The target is a helix-turn-helix domain-containing protein from Pseudomonadota.

Target sequence: MQSQLLSPKQLADRSGWPVARIRNLIAKQEIRHVRIGGSLFLPENAVDEYLAANMVEPKQKALVLVDSASRV

Starting antibody Fv, with VH and VL each numbered sequentially: VH: EVQLVESGGGLVQPGGSLRLSCAASGFIFSYYPMNWVRQAPGKGLEWVGQIENKASGYTTHYAESVKGRFTISRDDSKNSLYLQMNSLKTEDTAVYYCARGLLERPYGFSGWGQGTTVTVSS VL: DIVMTQTPLSLSVTPGQPASISCKSSQSLLDSDGNTGLNWVLQKPGQSPQRLIYEVSNRISGVPDRFSGSGSGTDFTLKISRVEAEDVGVYYCMQTLKLATFGQGTKLEIK

Folding the sequences together gives this model.
């Protein structure tokens, strides 16, 4: 599941995200986390997991093709 | 855990070429900008260049001291960062570090490799 | 091409005594969002560099609270309130307002 549990601050330091965003995602239950007593923790890959789960692909990528017959 | 392992260093003559590699693990490589930083013997740290992530179109940036001679590339399918060094000079002698960038602070670093040594000498 | 100038370049400190390192930038490091792109990095003997402080005063998790950063604009300071043997190494300031540049480094030794 995870190799290490990090505080929101620790995860912010590693990822470059603001800590407030991580706390907001916890409050919305949109990022993997656990409460232990009064403290919140996240797996060290939680930001990457969130990004992977929420990535939106371009709608029109399949319509903009360069095949070998029309190559410039 | 973030791990970065450089390789490809060695001895090369002035004017020669060398290609460095950095193998990354413990994070989704394509999401992060990546950097090369070097340290000449007995000297301080010098940023060499950066390649931005996939979402930013893989744009590259270079220090003036290497512009036109060095090329940074990445292969996200292999979790690998590369530094192609051409027209090498003795002042390029250094330990070369691979460093992971940050998601929202594009010029910062969040992890460093152990480095690989390049010696440019006649 | 923001130039970072550190003083002193070498520092020898008795254990338990304070240390202070100055870093000056050739231009303000304040960005349009009000953040200041000044960072401190430590390279211990035989090791890769490691982050200590980002955005002037934010300690990286696990860095002891005897390390503190301060300053604004172009003038910045790293302080170690009580130097310990494990603090030996070379300290670099680094700006990240633009493409990164480093100070020359300050070597900290125990005397």
């Amino acid at each position: 599941m995870q190799s290490q549990l990090l505080s929101p601050k620790q995860l912010a330091d590693r990822s470059g995200w603001p800590v407030a965003r991580i706390r907001n995602l916890i409050a919305k239950q949109e990022i993997r986390h656990v409460r232990i007593g009064g403290s919140l923790f996240l797996p060290e890959n939680a930001v990457d997991e969130y990004l992977a789960a929420n990535m939106v692909e371009p709608k029109q990528k399949a319509l903009v093709l360069v095949d070998s017959a029309s190559r410039v | 855990e973030v791990q970065l392992v450089e390789s490809g260093g060695g001895l090369v003559q002035p004017g020669g070429s060398l290609r460095l590699s950095c193998a990354a693990s413990g994070f989704i490589f394509s999401y992060y900008p990546m950097n090369w930083v070097r340290q000449a013997p007995g000297k301080g740290l010098e940023w060499v260049g950066q390649i931005e992530n996939k979402a930013s179109g893989y744009t590259t940036h270079y220090a003036e001291s290497v512009k036109g001679r060095f090329t940074i590339s990445r292969d996200d399918s292999k979790n690998s960062l590369y530094l192609q060094m051409n027209s090498l000079k003795t002042e390029d002698t250094a330990v070369y570090y691979c460093a992971r960038g940050l998601l929202e602070r594009p010029y910062g670093f969040s992890g460093w490799g152990q480095g690989t040594t390049v010696t440019v000498s006649s | 091409d923001i130039v970072m100038t550190q003083t002193p370049l070498s520092l020898s400190v008795t254990p338990g005594q304070p240390a202070s390192i100055s870093c000056k930038s050739s231009q303000s490091l304040l960005d349009s969002d009000g953040n200041t792109g000044l960072n401190w990095v430590l390279q211990k003997p035989g090791q890769s560099p490691q982050r200590l402080i980002y955005e002037v005063s934010n300690r990286i998790s696990g860095v002891p609270d005897r390390f503190s950063g301060s300053g604004s604009g172009t003038d910045f300071t790293l302080k170690i309130s009580r130097v310990e043997a494990e603090d030996v190494g070379v300290y670099y300031c680094m700006q990240t307002l633009k493409l990164a540049t480093f100070g020359q480094g300050t070597k900290l030794e125990i005397k």

All structures and changes in binding described here are computational predictions, not laboratory measurements.

## Mutant 1: VH Glu104Trp

The VH Glu104Trp mutant's predicted binding falls far below that of the running best, here the starting design. In CDR-H3, Glu104 lies against target Trp17 and forms a salt bridge with target Arg21. With tryptophan, the complex cannot be modelled reliably, possibly because a bulky, neutral ring replaces the arginine's charge partner.

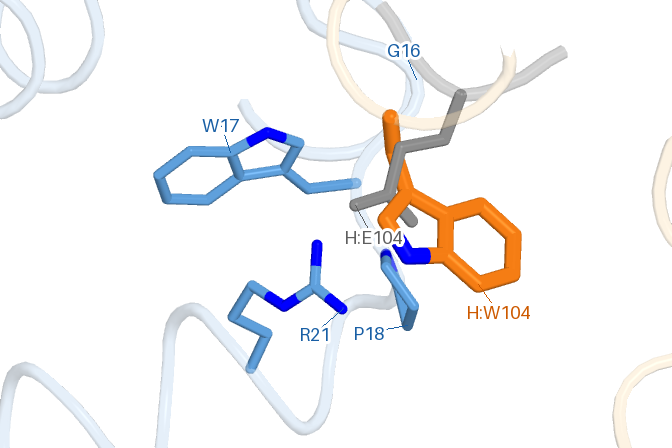
VH Glu104Trp, with the old side chain in gray, the new one in orange, and target Gly16, Trp17, Pro18 and Arg21 in blue. Dashes in these pictures mark polar contacts in a single prediction; the text follows the consensus of the predictions, so the two can differ.

## Mutant 2: VH Ser110His

If VH Ser110His is introduced, the running best is predicted to be outperformed, so the mutation is carried forward. Serine at this CDR-H3 position only grazes target Arg14, whereas histidine rests against it. The larger ring plausibly provides the extra reach, although that contact need not be the cause of the gain.

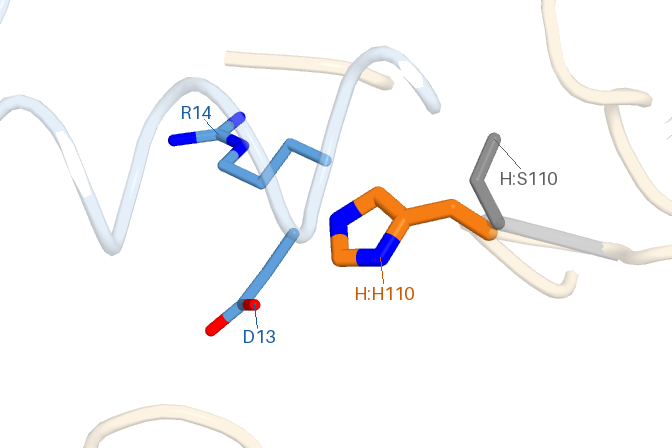
VH Ser110His beside target Asp13 and Arg14.

## Mutant 3: VH Tyr31Arg

The binder with VH Tyr31Arg is predicted to underperform the running best by a wide margin. Tyr31, in CDR-H1, covers target Asp48, Leu51, Ala52 and Met55, while the arginine mutant has no dependable placement on the target. This largely nonpolar patch probably suits an aromatic ring better than a flexible, charged side chain, despite the nearby aspartate.

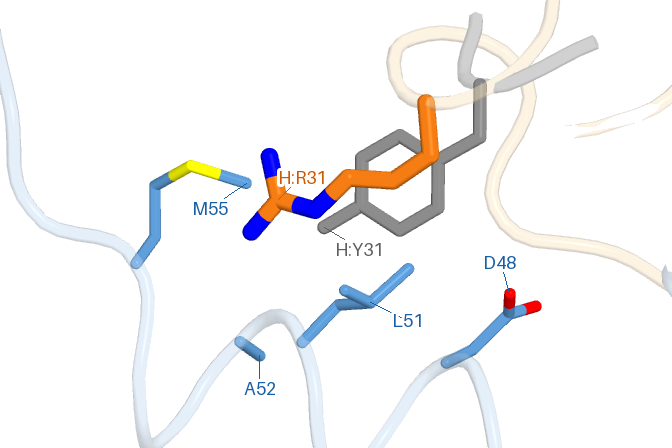
VH Tyr31Arg with target Asp48, Leu51, Ala52 and Met55.

## Mutant 4: VL Ile60Asn

The VL Ile60Asn mutant's computed binding is far weaker than that of the running best. Isoleucine in CDR-L2 sits against target Asp13, which asparagine scarcely reaches, and neighboring VL Ser61 loses its backbone hydrogen bond to that aspartate. VH Arg100 also comes close to the like-charged target Arg14. New contacts from VH Arg105 to target Gly16 and Pro18 apparently fail to compensate.

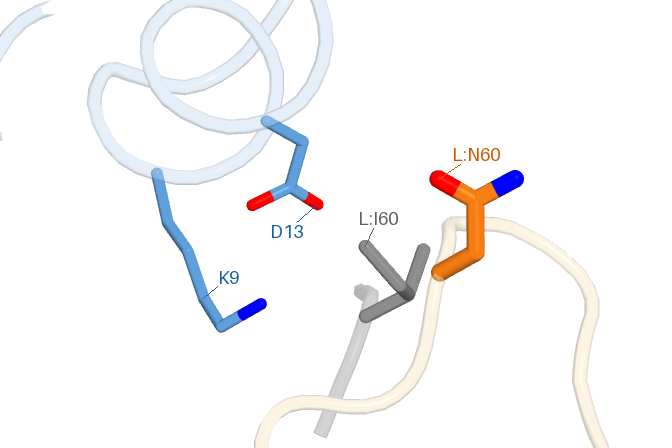
VL Ile60Asn near target Lys9 and Asp13.

## Mutant 5: VH Leu102Ile

If VH Leu102Ile is made, the running best is expected to remain much the better binder. Leu102, in CDR-H3, fits against target Ser15 and Gly16, but the mutant yields no reliable binding geometry. The two side chains share size and nonpolar character, which suggests a problem of shape: isoleucine branches nearer the backbone and may crowd the loop.

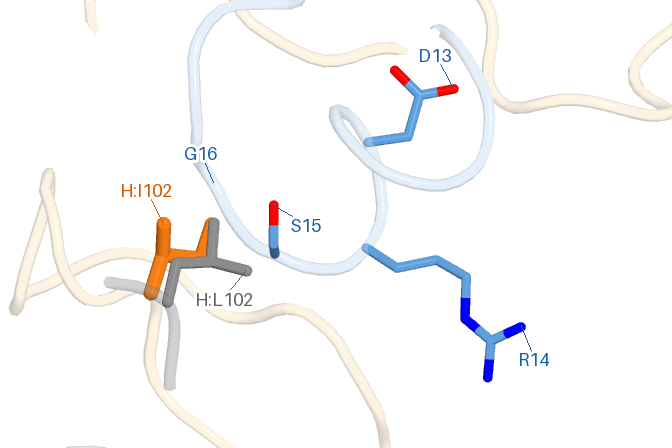
VH Leu102Ile laid onto the earlier design's pose, with target Asp13, Arg14, Ser15 and Gly16.

## Mutant 6: VH Arg100Gln

The binder with VH Arg100Gln underperforms the running best in predicted binding. Arg100, in CDR-H3, donates a hydrogen bond to the backbone of target Arg14. Glutamine is also a donor but makes no consistent target contact, perhaps because it is shorter. An added contact between VL Tyr54 and target Asp13 does not appear to offset the loss.

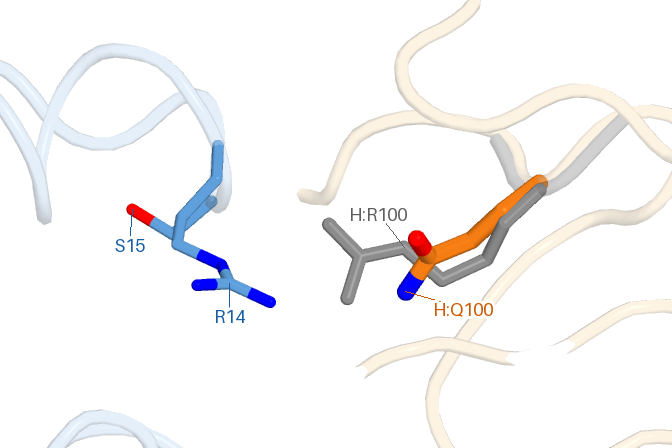
VH Arg100Gln beside target Arg14 and Ser15.

## Mutant 7: VL Ile60Asp

The VL Ile60Asp mutant's modelled binding falls far short of the running best. Isoleucine leans on target Asp13, and with aspartate in its place the arrangement of the complex is uncertain. Repulsion between the carboxylates may contribute, but neutral asparagine also fares badly, so loss of the nonpolar contact is the likelier shared cause.

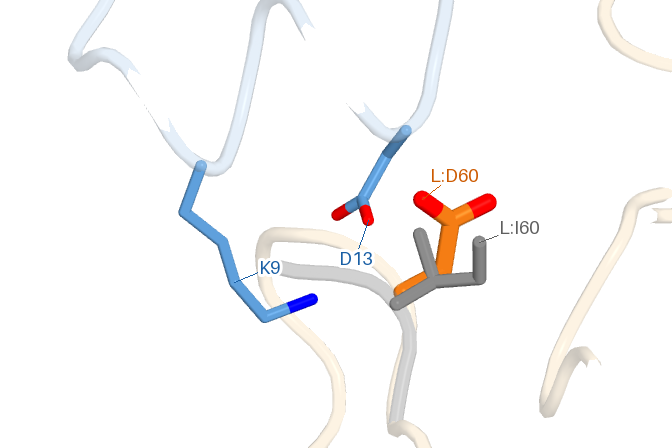
VL Ile60Asp superimposed on the earlier design's pose, with target Lys9 and Asp13.

## Mutant 8: VH Arg100Leu

If VH Arg100Leu is introduced, the running best stays far ahead in predicted binding. The leucine side chain cannot reproduce arginine's hydrogen bond to the backbone of target Arg14. That loss is a plausible cause, although the mutant complex is too uncertain for its contacts to be assigned.

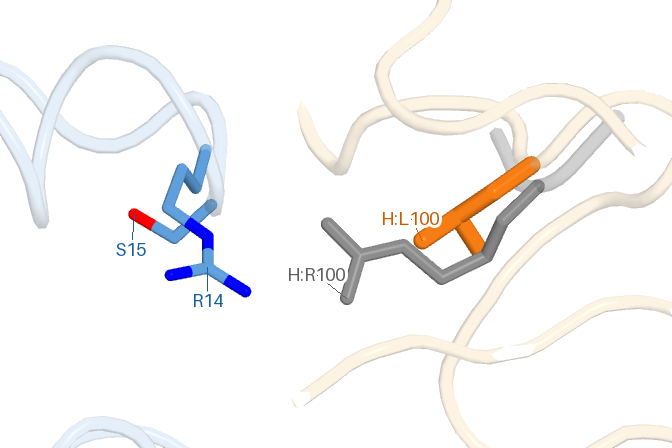
VH Arg100Leu overlaid on the earlier design's pose, with target Arg14 and Ser15.

## Mutant 9: VH Ile28Val

The binder with VH Ile28Val roughly matches the running best in computed binding, and isoleucine is retained. Both residues at this CDR-H1 position lie against target Asp48 and hydrogen-bond to it through their backbone. Isoleucine's extra carbon therefore seems to contribute little.

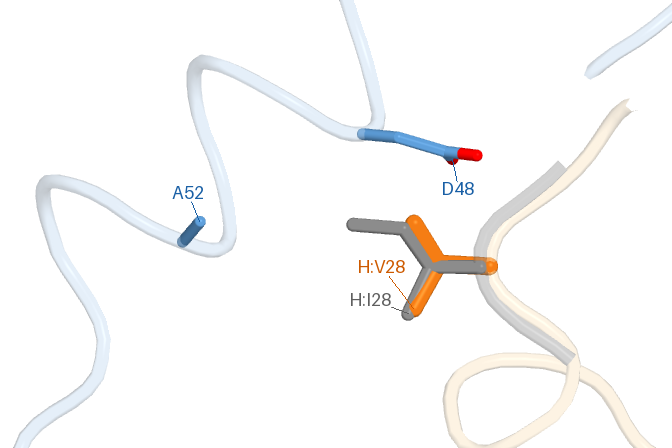
VH Ile28Val next to target Asp48 and Ala52.

## Mutant 10: VH Arg100Ser

The VH Arg100Ser mutant's predicted binding is much poorer than that of the running best. Where arginine bonds to the backbone of target Arg14, serine gives no well-defined complex. Its hydroxyl probably cannot span the same distance, suggesting, as with glutamine, that polarity alone is insufficient.

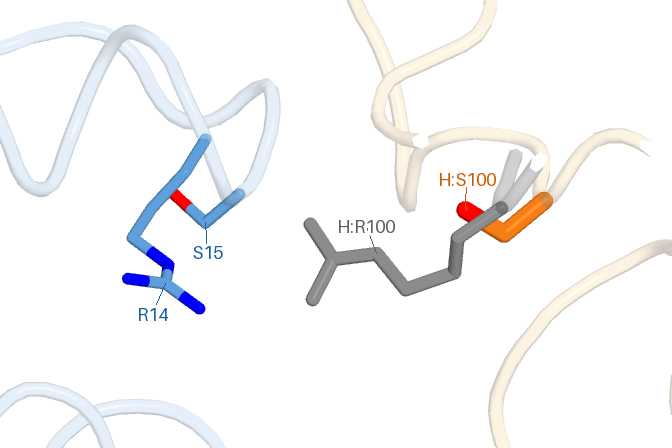
VH Arg100Ser with target Arg14 and Ser15.

## Mutant 11: VH Arg100Ile

If VH Arg100Ile is made, the running best is predicted to remain the stronger binder by far. Isoleucine offers no side-chain donor for the backbone of target Arg14, and the mutant cannot be placed with confidence. Polar and nonpolar replacements alike lose ground, implying that this position depends on arginine's length and its charged, hydrogen-bonding tip.

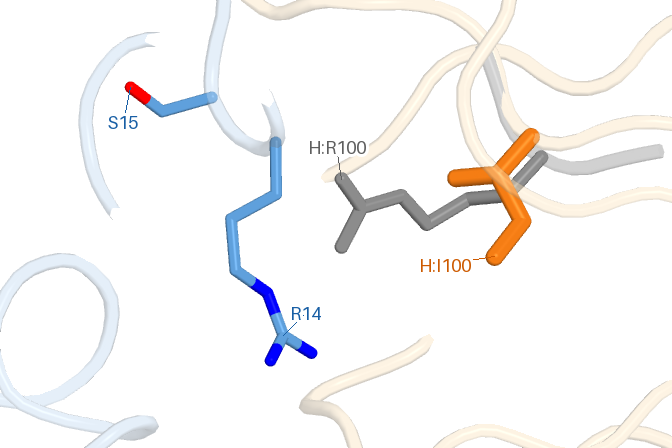
VH Arg100Ile near target Arg14 and Ser15.

## Mutant 12: VH His110Ala

The binder with VH His110Ala is expected to bind about as well as the running best, which keeps its histidine. The contact with target Arg14 dwindles to a light touch, while VL Tyr54 gains a hydrogen bond to target Lys9. That bond may compensate, or the earlier gain may owe more to removing serine than to adding a ring. Either way, histidine's contact appears dispensable.

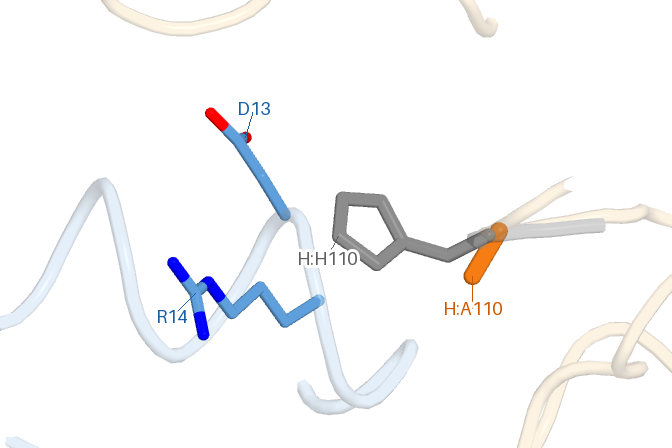
VH His110Ala beside target Asp13 and Arg14.

## Mutant 13: VL Ala100Tyr

The VL Ala100Tyr mutant's predicted binding exceeds that of the running best, and the mutation is carried forward alongside VH Ser110His. Neither residue at this CDR-L3 position contacts the target consistently, and VL Tyr54 loses its hydrogen bond to target Asp13. The contacts do not explain the improvement.

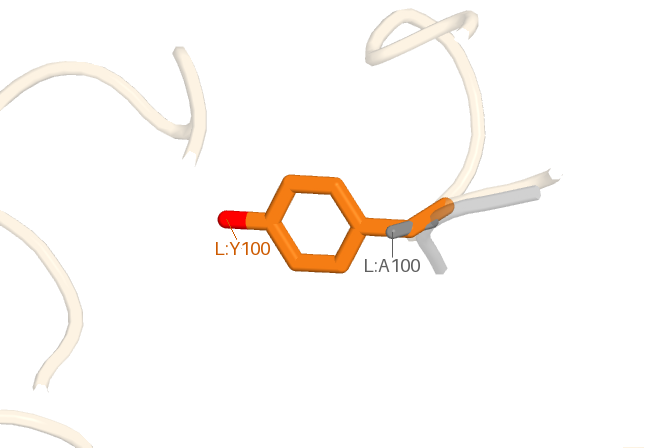
VL Ala100Tyr, with no target residue close enough to be drawn.

## Mutant 14: VH Tyr107Ile

If VH Tyr107Ile is added, the running best is surpassed in modelled binding, and this mutant takes its place. Tyrosine at this CDR-H3 position has no lasting target contact, and isoleucine only brushes target Asp13. Nearby, VH Arg105 settles against target Gly16 and Pro18, while VH Glu104 loses contact with target Trp17. The benefit may therefore be indirect, through an adjustment of the loop.

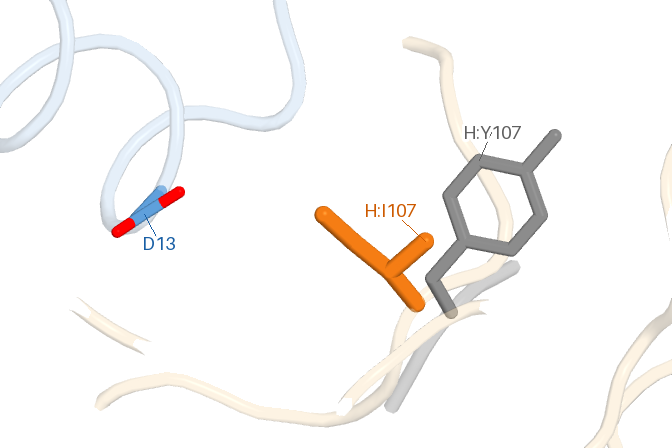
VH Tyr107Ile near target Asp13.

## Mutant 15: VL Tyr54Asp

The binder with VL Tyr54Asp is predicted to underperform the running best severely. In the running best, this framework tyrosine again hydrogen-bonds to target Asp13. Aspartate makes no stable target contact, probably because it is short and shares that residue's charge. VH Arg105 also loses its backbone-to-backbone bond with target Gly16 and its fit against target Gly16 and Pro18. VL Asn58 gains a hydrogen bond to target Lys9 and VH Glu104 returns to target Trp17, apparently without making up the difference.

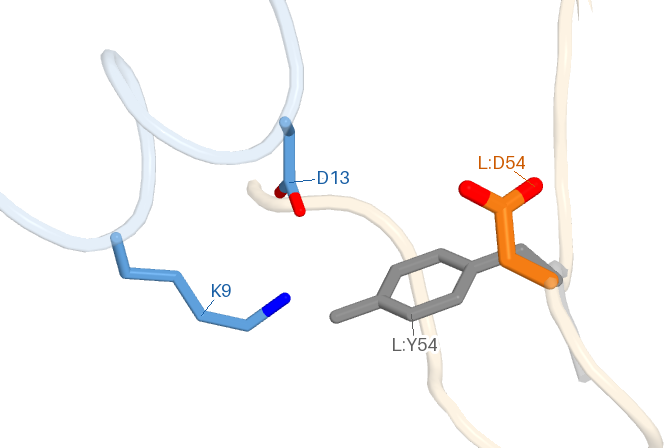
VL Tyr54Asp with target Lys9 and Asp13.

## Final design and target preferences

The best design overall combines VH Ser110His, VH Tyr107Ile and VL Ala100Tyr. It is predicted to bind far better than the starting design, and its interface is modelled with confidence.

Final sequence: VH: EVQLVESGGGLVQPGGSLRLSCAASGFIFSYYPMNWVRQAPGKGLEWVGQIENKASGYTTHYAESVKGRFTISRDDSKNSLYLQMNSLKTEDTAVYYCARGLLERPIGFHGWGQGTTVTVSS VL: DIVMTQTPLSLSVTPGQPASISCKSSQSLLDSDGNTGLNWVLQKPGQSPQRLIYEVSNRISGVPDRFSGSGSGTDFTLKISRVEAEDVGVYYCMQTLKLYTFGQGTKLEIK

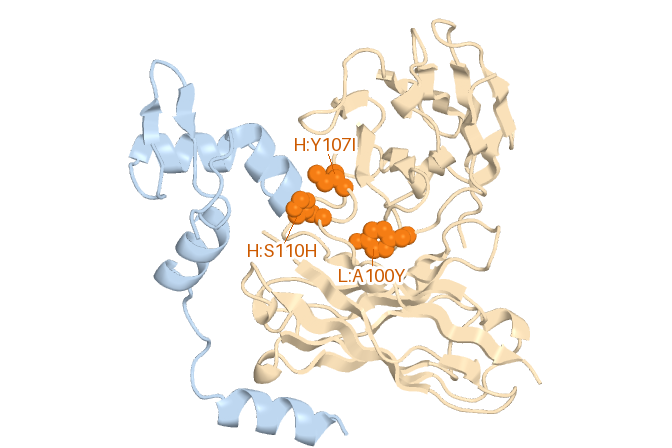
The whole final complex, with the target in pale blue, the binder in pale orange and the side chains that differ from the start as orange spheres.

The predictions favor a CDR-H3 that follows the target's Gly16–Pro18 loop and the helical residues on either side, making several hydrogen bonds to its backbone. The preferred side chains are arginine at VH 100 to reach the backbone of target Arg14, leucine at VH 102 against target Ser15 and Gly16, and glutamate at VH 104 opposite target Arg21. VH Leu103 and Arg105 also bond to the target backbone, although neither is tested by mutation.

On the flanks, they favor an aromatic ring at VH 31 over target Leu51, Ala52 and Met55. Around target Asp13, they favor nonpolar isoleucine at VL 60 and hydrogen-bonding tyrosine at VL 54. VH 28 accepts isoleucine or valine, and VH 110 histidine or alanine. Isoleucine at VH 107 and tyrosine at VL 100 improve predicted binding with little or no direct contact, so positions outside the core interface merit attention.

The predictions argue against shortening VH Arg100, moving the branch point of VH Leu102, trading the salt bridge of VH Glu104 for aromatic bulk, or putting arginine at VH 31. They also disfavor replacing the side chains that face target Asp13 with short polar or acidic ones.